# Binder design review: glutaredoxin domain-containing protein

The target was a glutaredoxin domain-containing protein.

Target sequence: MKVKIYGRTTGCNFCDTAKAICENNSFEMDFIDVVSEGIDGAKLSEICGEPVRQVPQIFVNDEYVPGGCTGFVNGLKEGRWN

Starting minibinder sequence: SNKYRNFSVEELVSGIDEKLEKVKKKHPEYAKMVYKTRSYVLKAVKEKKIKLQIKALALLVKFEDKDPLIEEALIIALRLLEIMDAEN

Computed backbone of the complex, before any changes:
Amino acid sequence: MKVKIYGRTTGCNFCDTAKAICENNSFEMDFIDVVSEGIDGAKLSEICGEPVRQVPQIFVNDEYVPGGCTGFVNGLKEGRWN
Amino acid sequence: SNKYRNFSVEELVSGIDEKLEKVKKKHPEYAKMVYKTRSYVLKAVKEKKIKLQIKALALLVKFEDKDPLIEEALIIALRLLEIMDAEN
């Protein structure tokens, strides 16, 4: 499964958590550093298709996963992408 | 809503430990995962090292489909991480 994470490389423990989950489970991961890419909250909301102000924002197989890291963990628990 | 939302850090640590002890009894083959996860959680809280709690959570995710007790431990561990993140 392919996971895209919009996040920060520093100061974001839930970004680090999402990355560690992907690494430990060998998920294909594309991490996009919103700071280095110049992605502000307005742009991030546009990308997600709804108002958001926090990172991480996560896509699995090109589908938006609401709720950040918590939403990602709940989706894995529920078998959403099996 | 998370049913552990109002639990103290001590209650969350105890809850994780209780679930993992049951996992070890039911699945002796997971004893190494249980000991490693317990060590990460206890050190993360005692030493205020959130990176160890991240390691515990990622390890639990790897095994979450093996038993509902591991799934529950994962939810408790996630709540603990939220509290630790908010305190720093």
């Amino acid at each position: 499964m392919k996971v895209k994470i919009y996040g920060r490389t520093t100061g974001c423990n839930f970004c680090d958590t999402a990355k560690a989950i992907c690494e430990n489970n060998s998920f294909e991961m594309d991490f996009i550093d919103v700071v280095s890419e110049g992605i502000d909250g307005a742009k991030l909301s546009e990308i997600c298709g709804e108002p958001v102000r926090q990172v991480p924002q996560i896509f699995v197989n090109d589908e938006y996963v609401p709720g950040g890291c918590t939403g990602f963990v709940n989706g894995l628990k529920e078998g959403r992408w099996n | 809503s998370n049913k552990y939302r109002n639990f103290s850090v001590e209650e969350l640590v105890s809850g994780i430990d209780e679930k993992l002890e049951k996992v070890k009894k039911k699945h002796p083959e997971y004893a190494k995962m249980v000991y490693k996860t317990r060590s990460y959680v206890l050190k993360a809280v005692k030493e205020k090292k959130i990176k160890l709690q991240i390691k515990a959570l990622a390890l639990l995710v790897k095994f979450e489909d093996k038993d509902p007790l591991i799934e529950e431990a994962l939810i408790i561990a996630l709540r603990l991480l939220e509290i630790m993140d908010a305190e720093n």

The effect of each substitution was inferred from a prediction of the complex, so structures and outcomes alike were computed rather than measured.

## 1. L57H and E82W

With L57H in helix 3 and E82W in helix 4, the binder was predicted to bind far more weakly than the starting design, which remained the reference. Binder Leu57 had grazed target Thr17 and Ile21, while Glu82 had rested against target Phe14. The mutant could not be placed reliably on the target. A polar ring beside Ile21 or a bulky indole beside Phe14 may have fitted poorly, but the effects could not be separated.

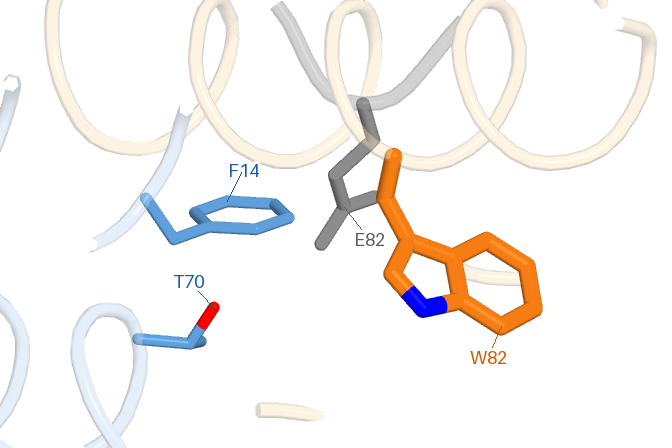
E82W near target Phe14 and Thr70, with the old side chain in gray, the new one in orange and target residues in blue. Throughout, dashed lines are the polar contacts of just the one model drawn; the text counts only contacts that most of the models share.

## 2. E71S and L74I

The helix 4 pair E71S and L74I was predicted to bind better than the reference. Binder Glu71 had lain against target Lys77, and Leu74 against target Val73. Afterwards Ser71 only brushed Lys77, and Ile74 lightly touched both target residues. These lighter contacts did not explain the gain. Both substitutions were carried forward in the new reference.

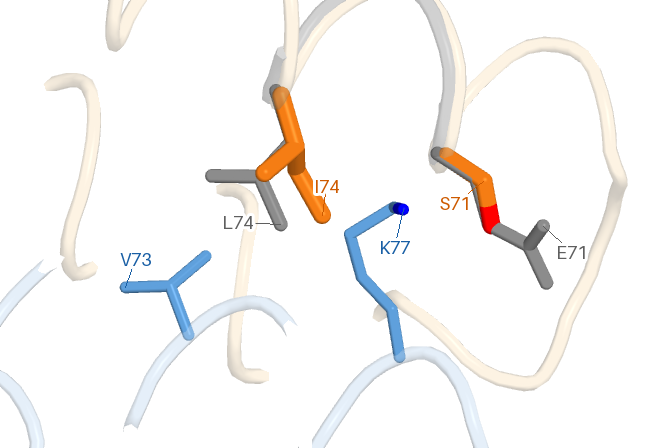
L74I and E71S beside target Val73 and Lys77.

## 3. L59Y and V61M

L59Y and V61M, both in helix 3, left predicted binding about the same. Binder Val61 had contacted target Ile21, and the longer, flexible Met61 reached target Val73 and Leu76 as well. Tyr59, like the leucine before it, only skimmed target Asn24, while binder Lys62 settled against that residue. The wider nonpolar contact brought no net benefit, and neither substitution was kept.

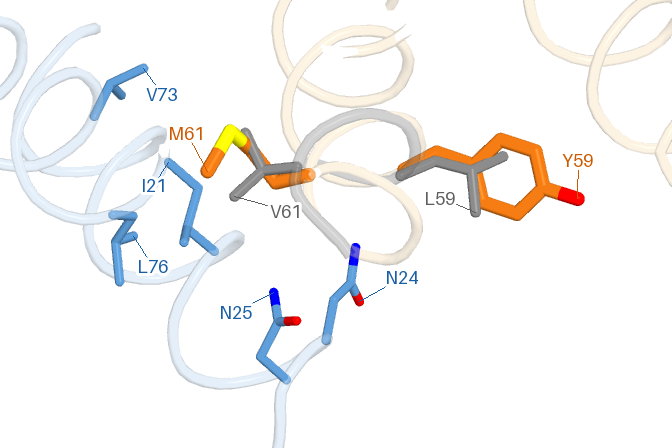
V61M and L59Y with target Ile21, Asn24, Asn25, Val73 and Leu76.

## 4. I50H and V61I

A mutant carrying I50H and V61I in helix 3 was predicted to bind far worse, and was set aside. In the reference, binder Ile50 lay against target Asn13 and Val61 against target Ile21; the mutant had no dependable bound arrangement. Histidine may have been a poor replacement for the aliphatic contact. Alternatively, isoleucine, branched near the backbone, may have been harder to accommodate at position 61 than flexible methionine.

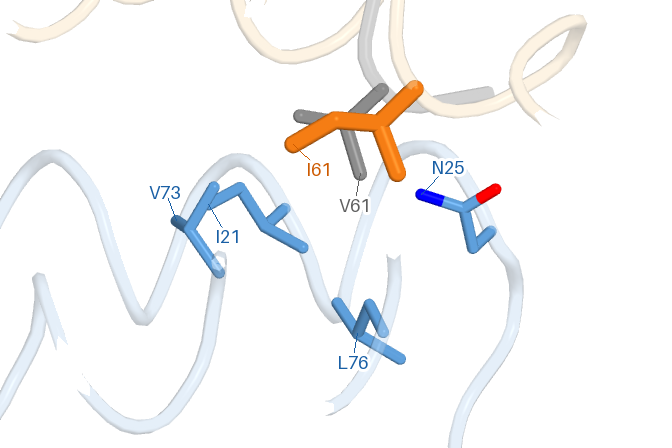
V61I among target Ile21, Asn25, Val73 and Leu76.

## 5. I75L and D85P

Predicted binding became much weaker with I75L and D85P in helix 4. Binder Ile75 had leaned on target Lys77, and Asp85 had hydrogen-bonded to target Asn13 while touching Phe14. No convincing complex emerged for the mutant. Proline cannot make that side-chain hydrogen bond and tends to disturb helices, making it the likelier cause, although I75L was not tested alone. The reference stood.

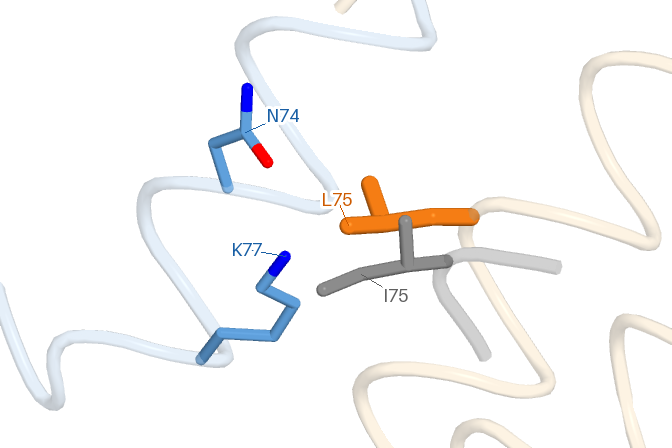
I75L next to target Asn74 and Lys77.

## 6. V61I and D85T

Combining V61I with D85T gave a mutant predicted to bind far more weakly. Its placement was too uncertain to show what became of the contacts of binder Val61 with target Ile21, or of Asp85 with target Asn13 and Phe14. Threonine lacks aspartate's charge and reach, which could have cost the hydrogen bond. However, V61I had also been present in mutant 4, so either substitution could have been responsible. Both were dropped.

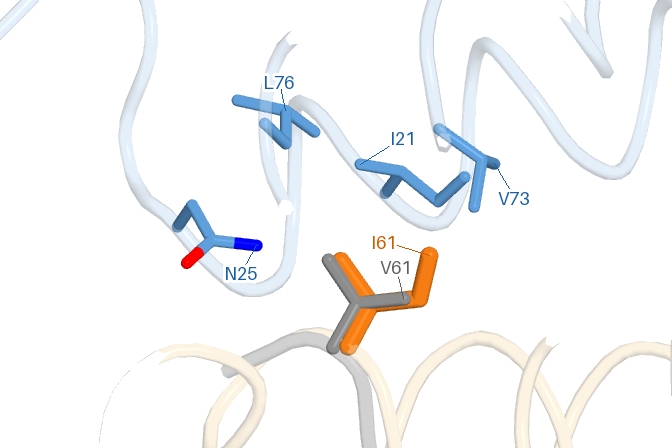
V61I with target Ile21, Asn25, Val73 and Leu76 around it.

## 7. I54R and I74Q

I54R in helix 3, together with I74Q in helix 4, was predicted to bind much worse than the reference, which was retained. Binder Ile54 had nestled against target Asn13, Asp16 and Thr17, and Ile74 had lightly touched target Val73 and Lys77. The mutant found no well-defined position. Arginine might in principle pair with Asp16, but its length and charge may not have suited that close fit; glutamine also brought a polar group toward Val73.

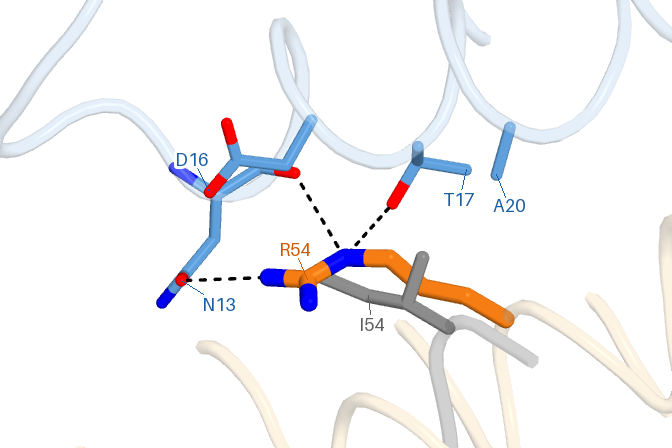
I54R facing target Asn13, Asp16, Thr17 and Ala20.

## 8. K51L and I54Q

The helix 3 mutant with K51L and I54Q was predicted to bind about as well as the reference. Leu51 gave up the salt bridge from binder Lys51 to target Asp16. Gln54 hydrogen-bonded to target Asn13 but no longer covered Asp16 and Thr17.

The binder also shifted, so that its Ile50 and Ala58 lost their packing, while its Glu64 hydrogen-bonded to target Asn25 and its Glu72 formed a salt bridge with target Lys77. The new contacts may have offset the losses. Neither substitution was adopted.

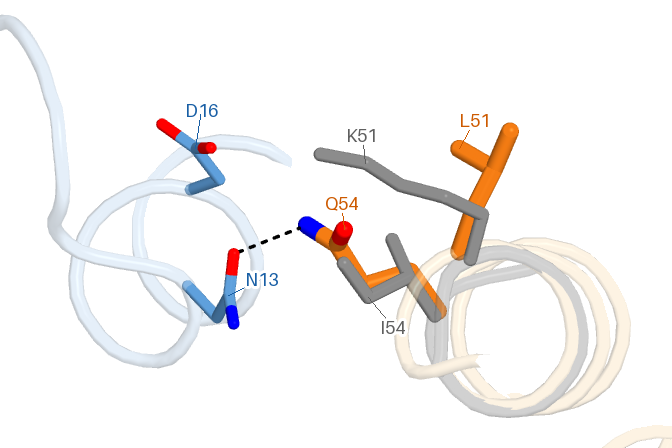
I54Q and K51L near target Asn13 and Asp16, with the old binder laid onto the new pose.

## 9. E64V and D65N

With E64V and D65N in the loop between helices 3 and 4, the binder was predicted to bind far more tightly. Glu64 had only grazed target Leu76 and Lys77, whereas Val64 packed against both. Asp65 had made no consistent contact, and Asn65 lightly touched target Leu76, Lys77 and Asn82. A compact nonpolar side chain plausibly suited the leucine and the hydrocarbon stem of the lysine, though the gain belonged to the pair. This mutant became the reference.

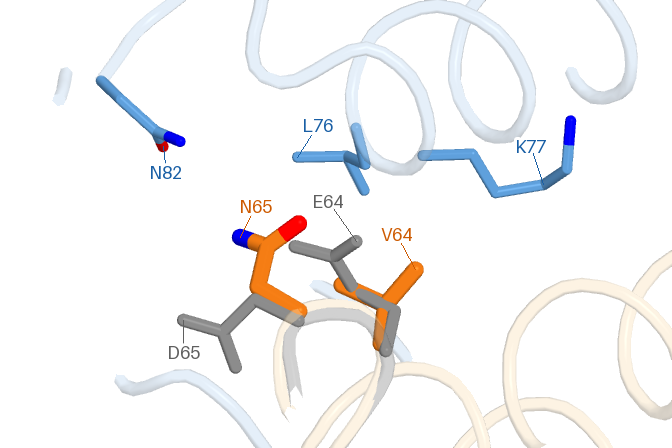
E64V and D65N alongside target Leu76, Lys77 and Asn82.

## 10. I54A and L81D

I54A and L81D produced a mutant predicted to bind worse, and were not kept. Ala54 lost the isoleucine's contacts with target Asn13, Asp16 and Thr17. In helix 4, Asp81 still met target Phe14 but lost the leucine's contact with Thr17. The binder moved, gaining contacts with target Asn25 and Lys77 while its own Ile50 and Ala58 lost their packing. Removing nonpolar bulk from both helices probably loosened the fit around target Thr17.

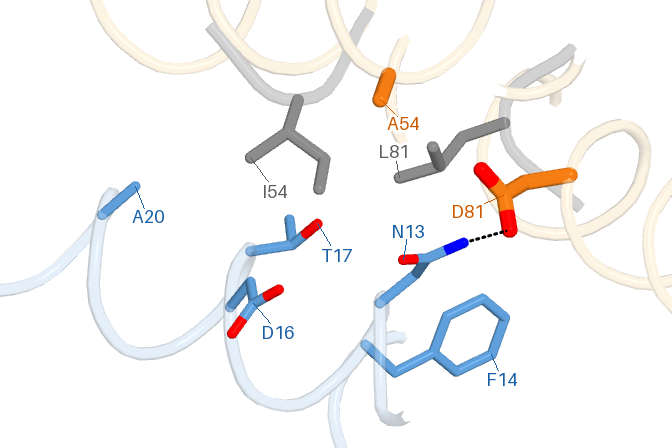
L81D and I54A with target Asn13, Phe14, Asp16, Thr17 and Ala20.

## 11. L59Y and L81F

The combination of L59Y and L81F was predicted to bind far more weakly, leaving the reference unchanged. Binder Leu81 had covered target Phe14 and Thr17; Phe81 met Asn13 and Phe14 instead. In the shifted complex, binder Tyr59 had no stable contact, Ile50 left target Asn13, and Ile54 left target Asp16 and Thr17. Since L59Y had been tolerated in mutant 3, the larger ring at position 81 seemed the likelier source of the displacement.

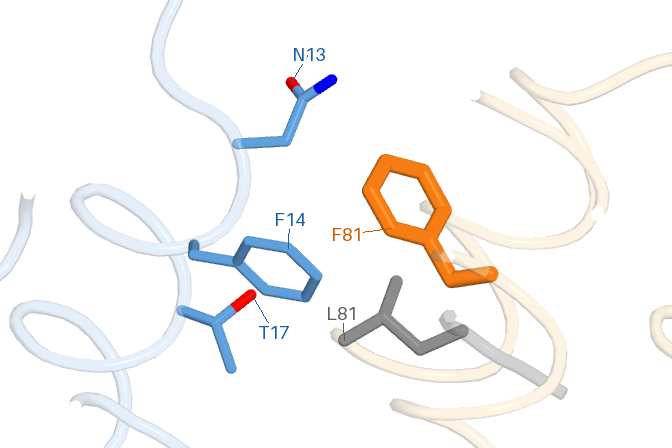
L81F beside target Asn13, Phe14 and Thr17.

## 12. K62I and D85N

Much weaker binding was predicted for K62I with D85N. Binder Lys62 had brushed target Asn24 and Asn25, and Ile62 sat more firmly on Asn24. Asn85 preserved the hydrogen bond to target Asn13 but lost the contact with Phe14. The binder shifted, again sacrificing packing by its Ile50 and Ile54. Keeping that hydrogen bond was thus not enough in this pair; aspartate's charge may have mattered, or Ile62 may have favored another orientation. Both substitutions were discarded.

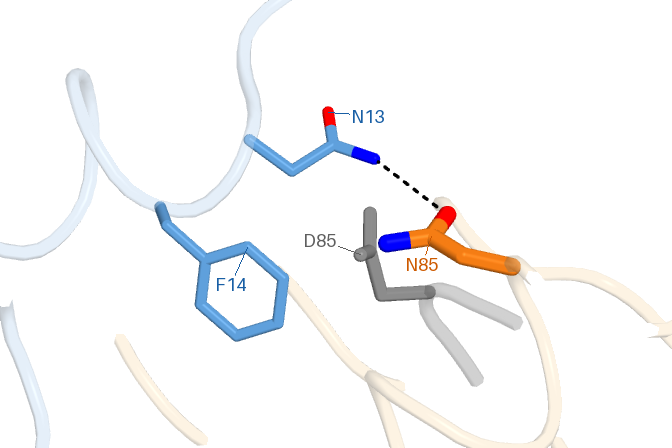
D85N next to target Asn13 and Phe14.

## 13. K49D and I75D

The mutant with K49D in a loop and I75D in helix 4 was predicted to bind more tightly. Binder Ile75 had simply rested against target Lys77, whereas Asp75 formed a salt bridge with it. Position 49 had no lasting target contact before or after. The new charge pair was the most direct explanation, although K49D could have contributed through overall charge or the binder's own structure. Both substitutions entered the reference.

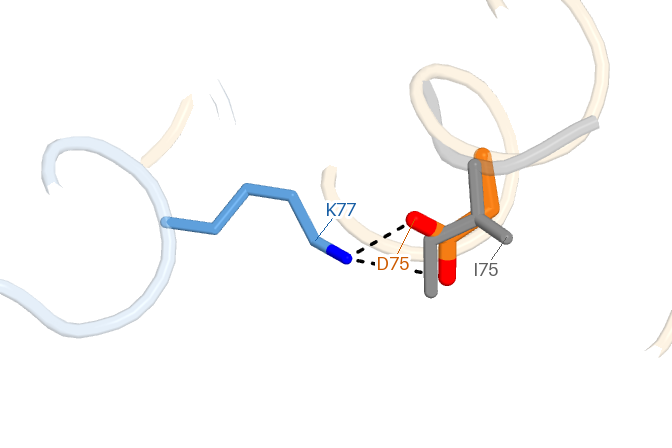
I75D with target Lys77.

## 14. K62W and L78Y

K62W in helix 3 and L78Y in helix 4 made little difference to predicted binding. Binder Leu78 had only skimmed target Phe14, Thr70 and Val73. Tyr78 packed against these and Cys69, and hydrogen-bonded to both the backbone and side chain of Thr70. Trp62 lay against target Asn25, which the lysine had only brushed, but binder Val64 lost its packing with target Leu76. That loss may have cancelled any benefit from the aromatic rings, and the reference stayed in place.

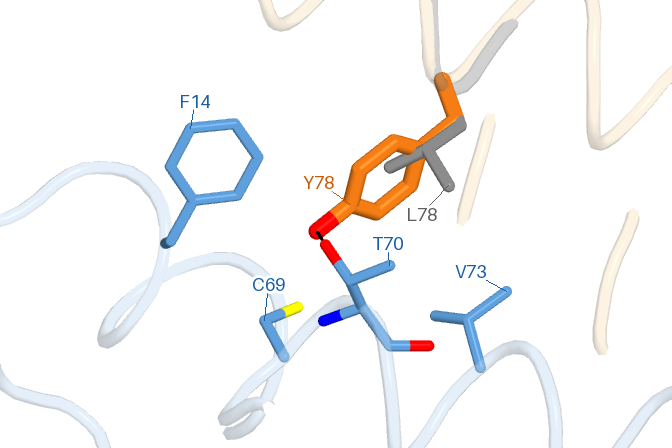
L78Y among target Phe14, Cys69, Thr70 and Val73.

## 15. V64M and I74E

After V64M and I74E, the binder was predicted to bind far worse. Its Val64 had packed against target Leu76 and Lys77, and its Ile74 against Lys77 too. The mutant gave no trustworthy complex. Methionine may have been too long for the loop's contact, or glutamate may have removed useful nonpolar surface while adding a like charge beside binder Asp75. Neither was carried forward.

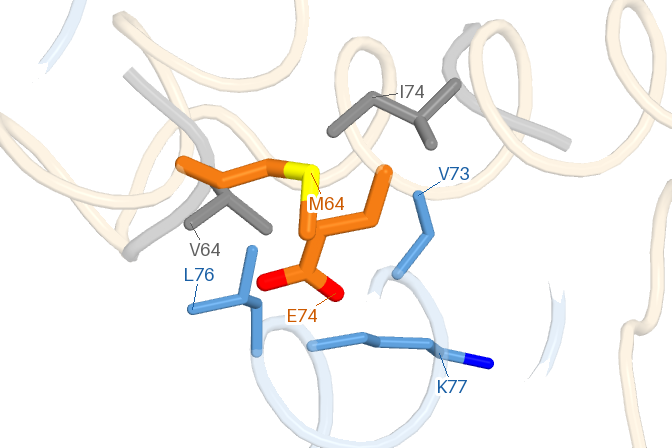
V64M and I74E near target Val73, Leu76 and Lys77.

## 16. A58F and I74W

A58F with I74W was predicted to bind much more weakly, and the reference was retained. Binder Ala58 had sat against target Ala20 and Ile21, close enough for its backbone to hydrogen-bond to target Asn24, while Ile74 had contacted target Lys77. No reliable binding geometry was obtained. Large rings at either position could have held the helices away from the target, particularly where only a methyl group had fitted before.

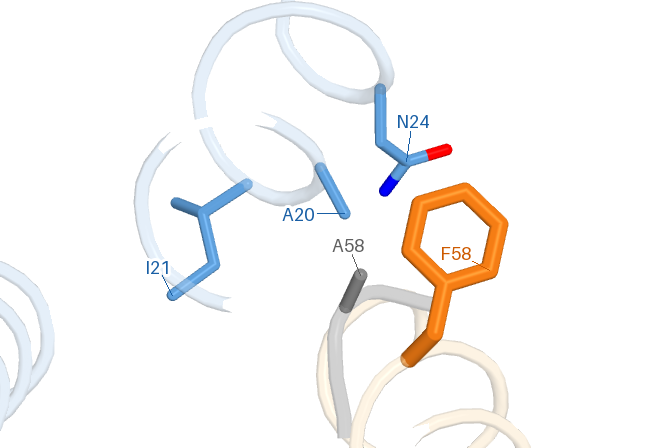
A58F opposite target Ala20, Ile21 and Asn24.

## 17. D17N and Q53L

Predicted binding was essentially unchanged by D17N in binder helix 1 and Q53L in helix 3. Neither position contacted the target consistently, before or after, which fitted the outcome. Elsewhere, binder Leu78 gained packing with target Val73, while Val64 and Ile74 lost theirs with target Leu76 and Lys77, respectively. The substitutions were not kept.

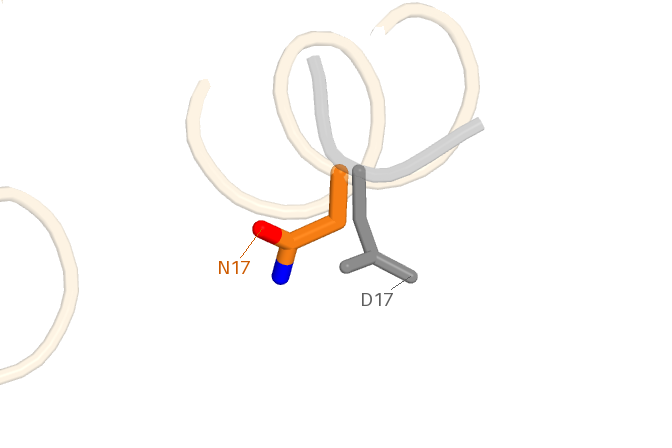
D17N on the binder, with no target residue close enough to be drawn.

## The final design and what the target favored

Mutant 13 was the best of the series and was predicted to bind far better than the starting design. It carried K49D, E64V, D65N, E71S, L74I and I75D, and its interface was predicted with confidence.

Final sequence: SNKYRNFSVEELVSGIDEKLEKVKKKHPEYAKMVYKTRSYVLKAVKEKDIKLQIKALALLVKFVNKDPLISEAIDIALRLLEIMDAEN

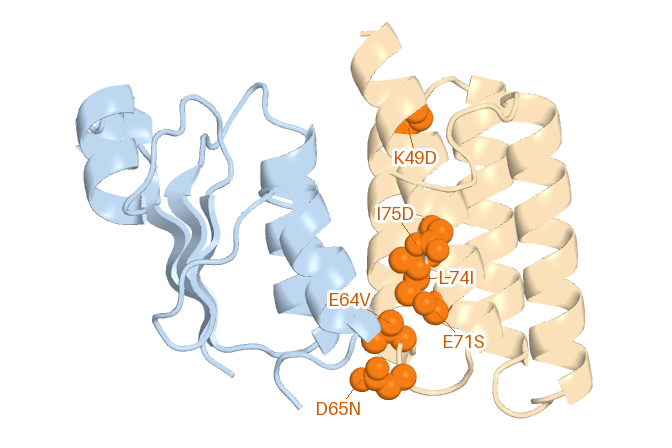
The final complex, with the target in pale blue, the binder in pale orange and side chains that differ from the start as orange spheres.

The predictions favored a close-fitting, mostly aliphatic binder face. On helix 3, Ile50 and Ile54 covered the area around target Asn13, Leu57 met target Thr17, small Ala58 allowed a close approach to target Ala20 and Asn24, and Val61 met target Ile21. On helix 4, Leu81 covered target Phe14 and Thr17, and Asp85 supplied a hydrogen bond to target Asn13. Around target Leu76 and Lys77, the preferred combination was compact nonpolar side chains at binder positions 64 and 74, neutral Asn65 and Ser71, and an aspartate at 75 to pair with the lysine.

The predictions argued against a large ring at binder position 58, aspartate or phenylalanine at 81, polar or very bulky residues at 74, and replacing Asp85. Histidine at 50 or 57, arginine or alanine at 54, isoleucine at 61, methionine at 64 and tryptophan at 82 also appeared only in mutants predicted to bind worse. Each warning rested on paired substitutions, so none was established alone. Extra contacts from larger side chains at 61 or 78 brought no predicted gain, and no mutant that shifted the binder on the target was predicted to bind better.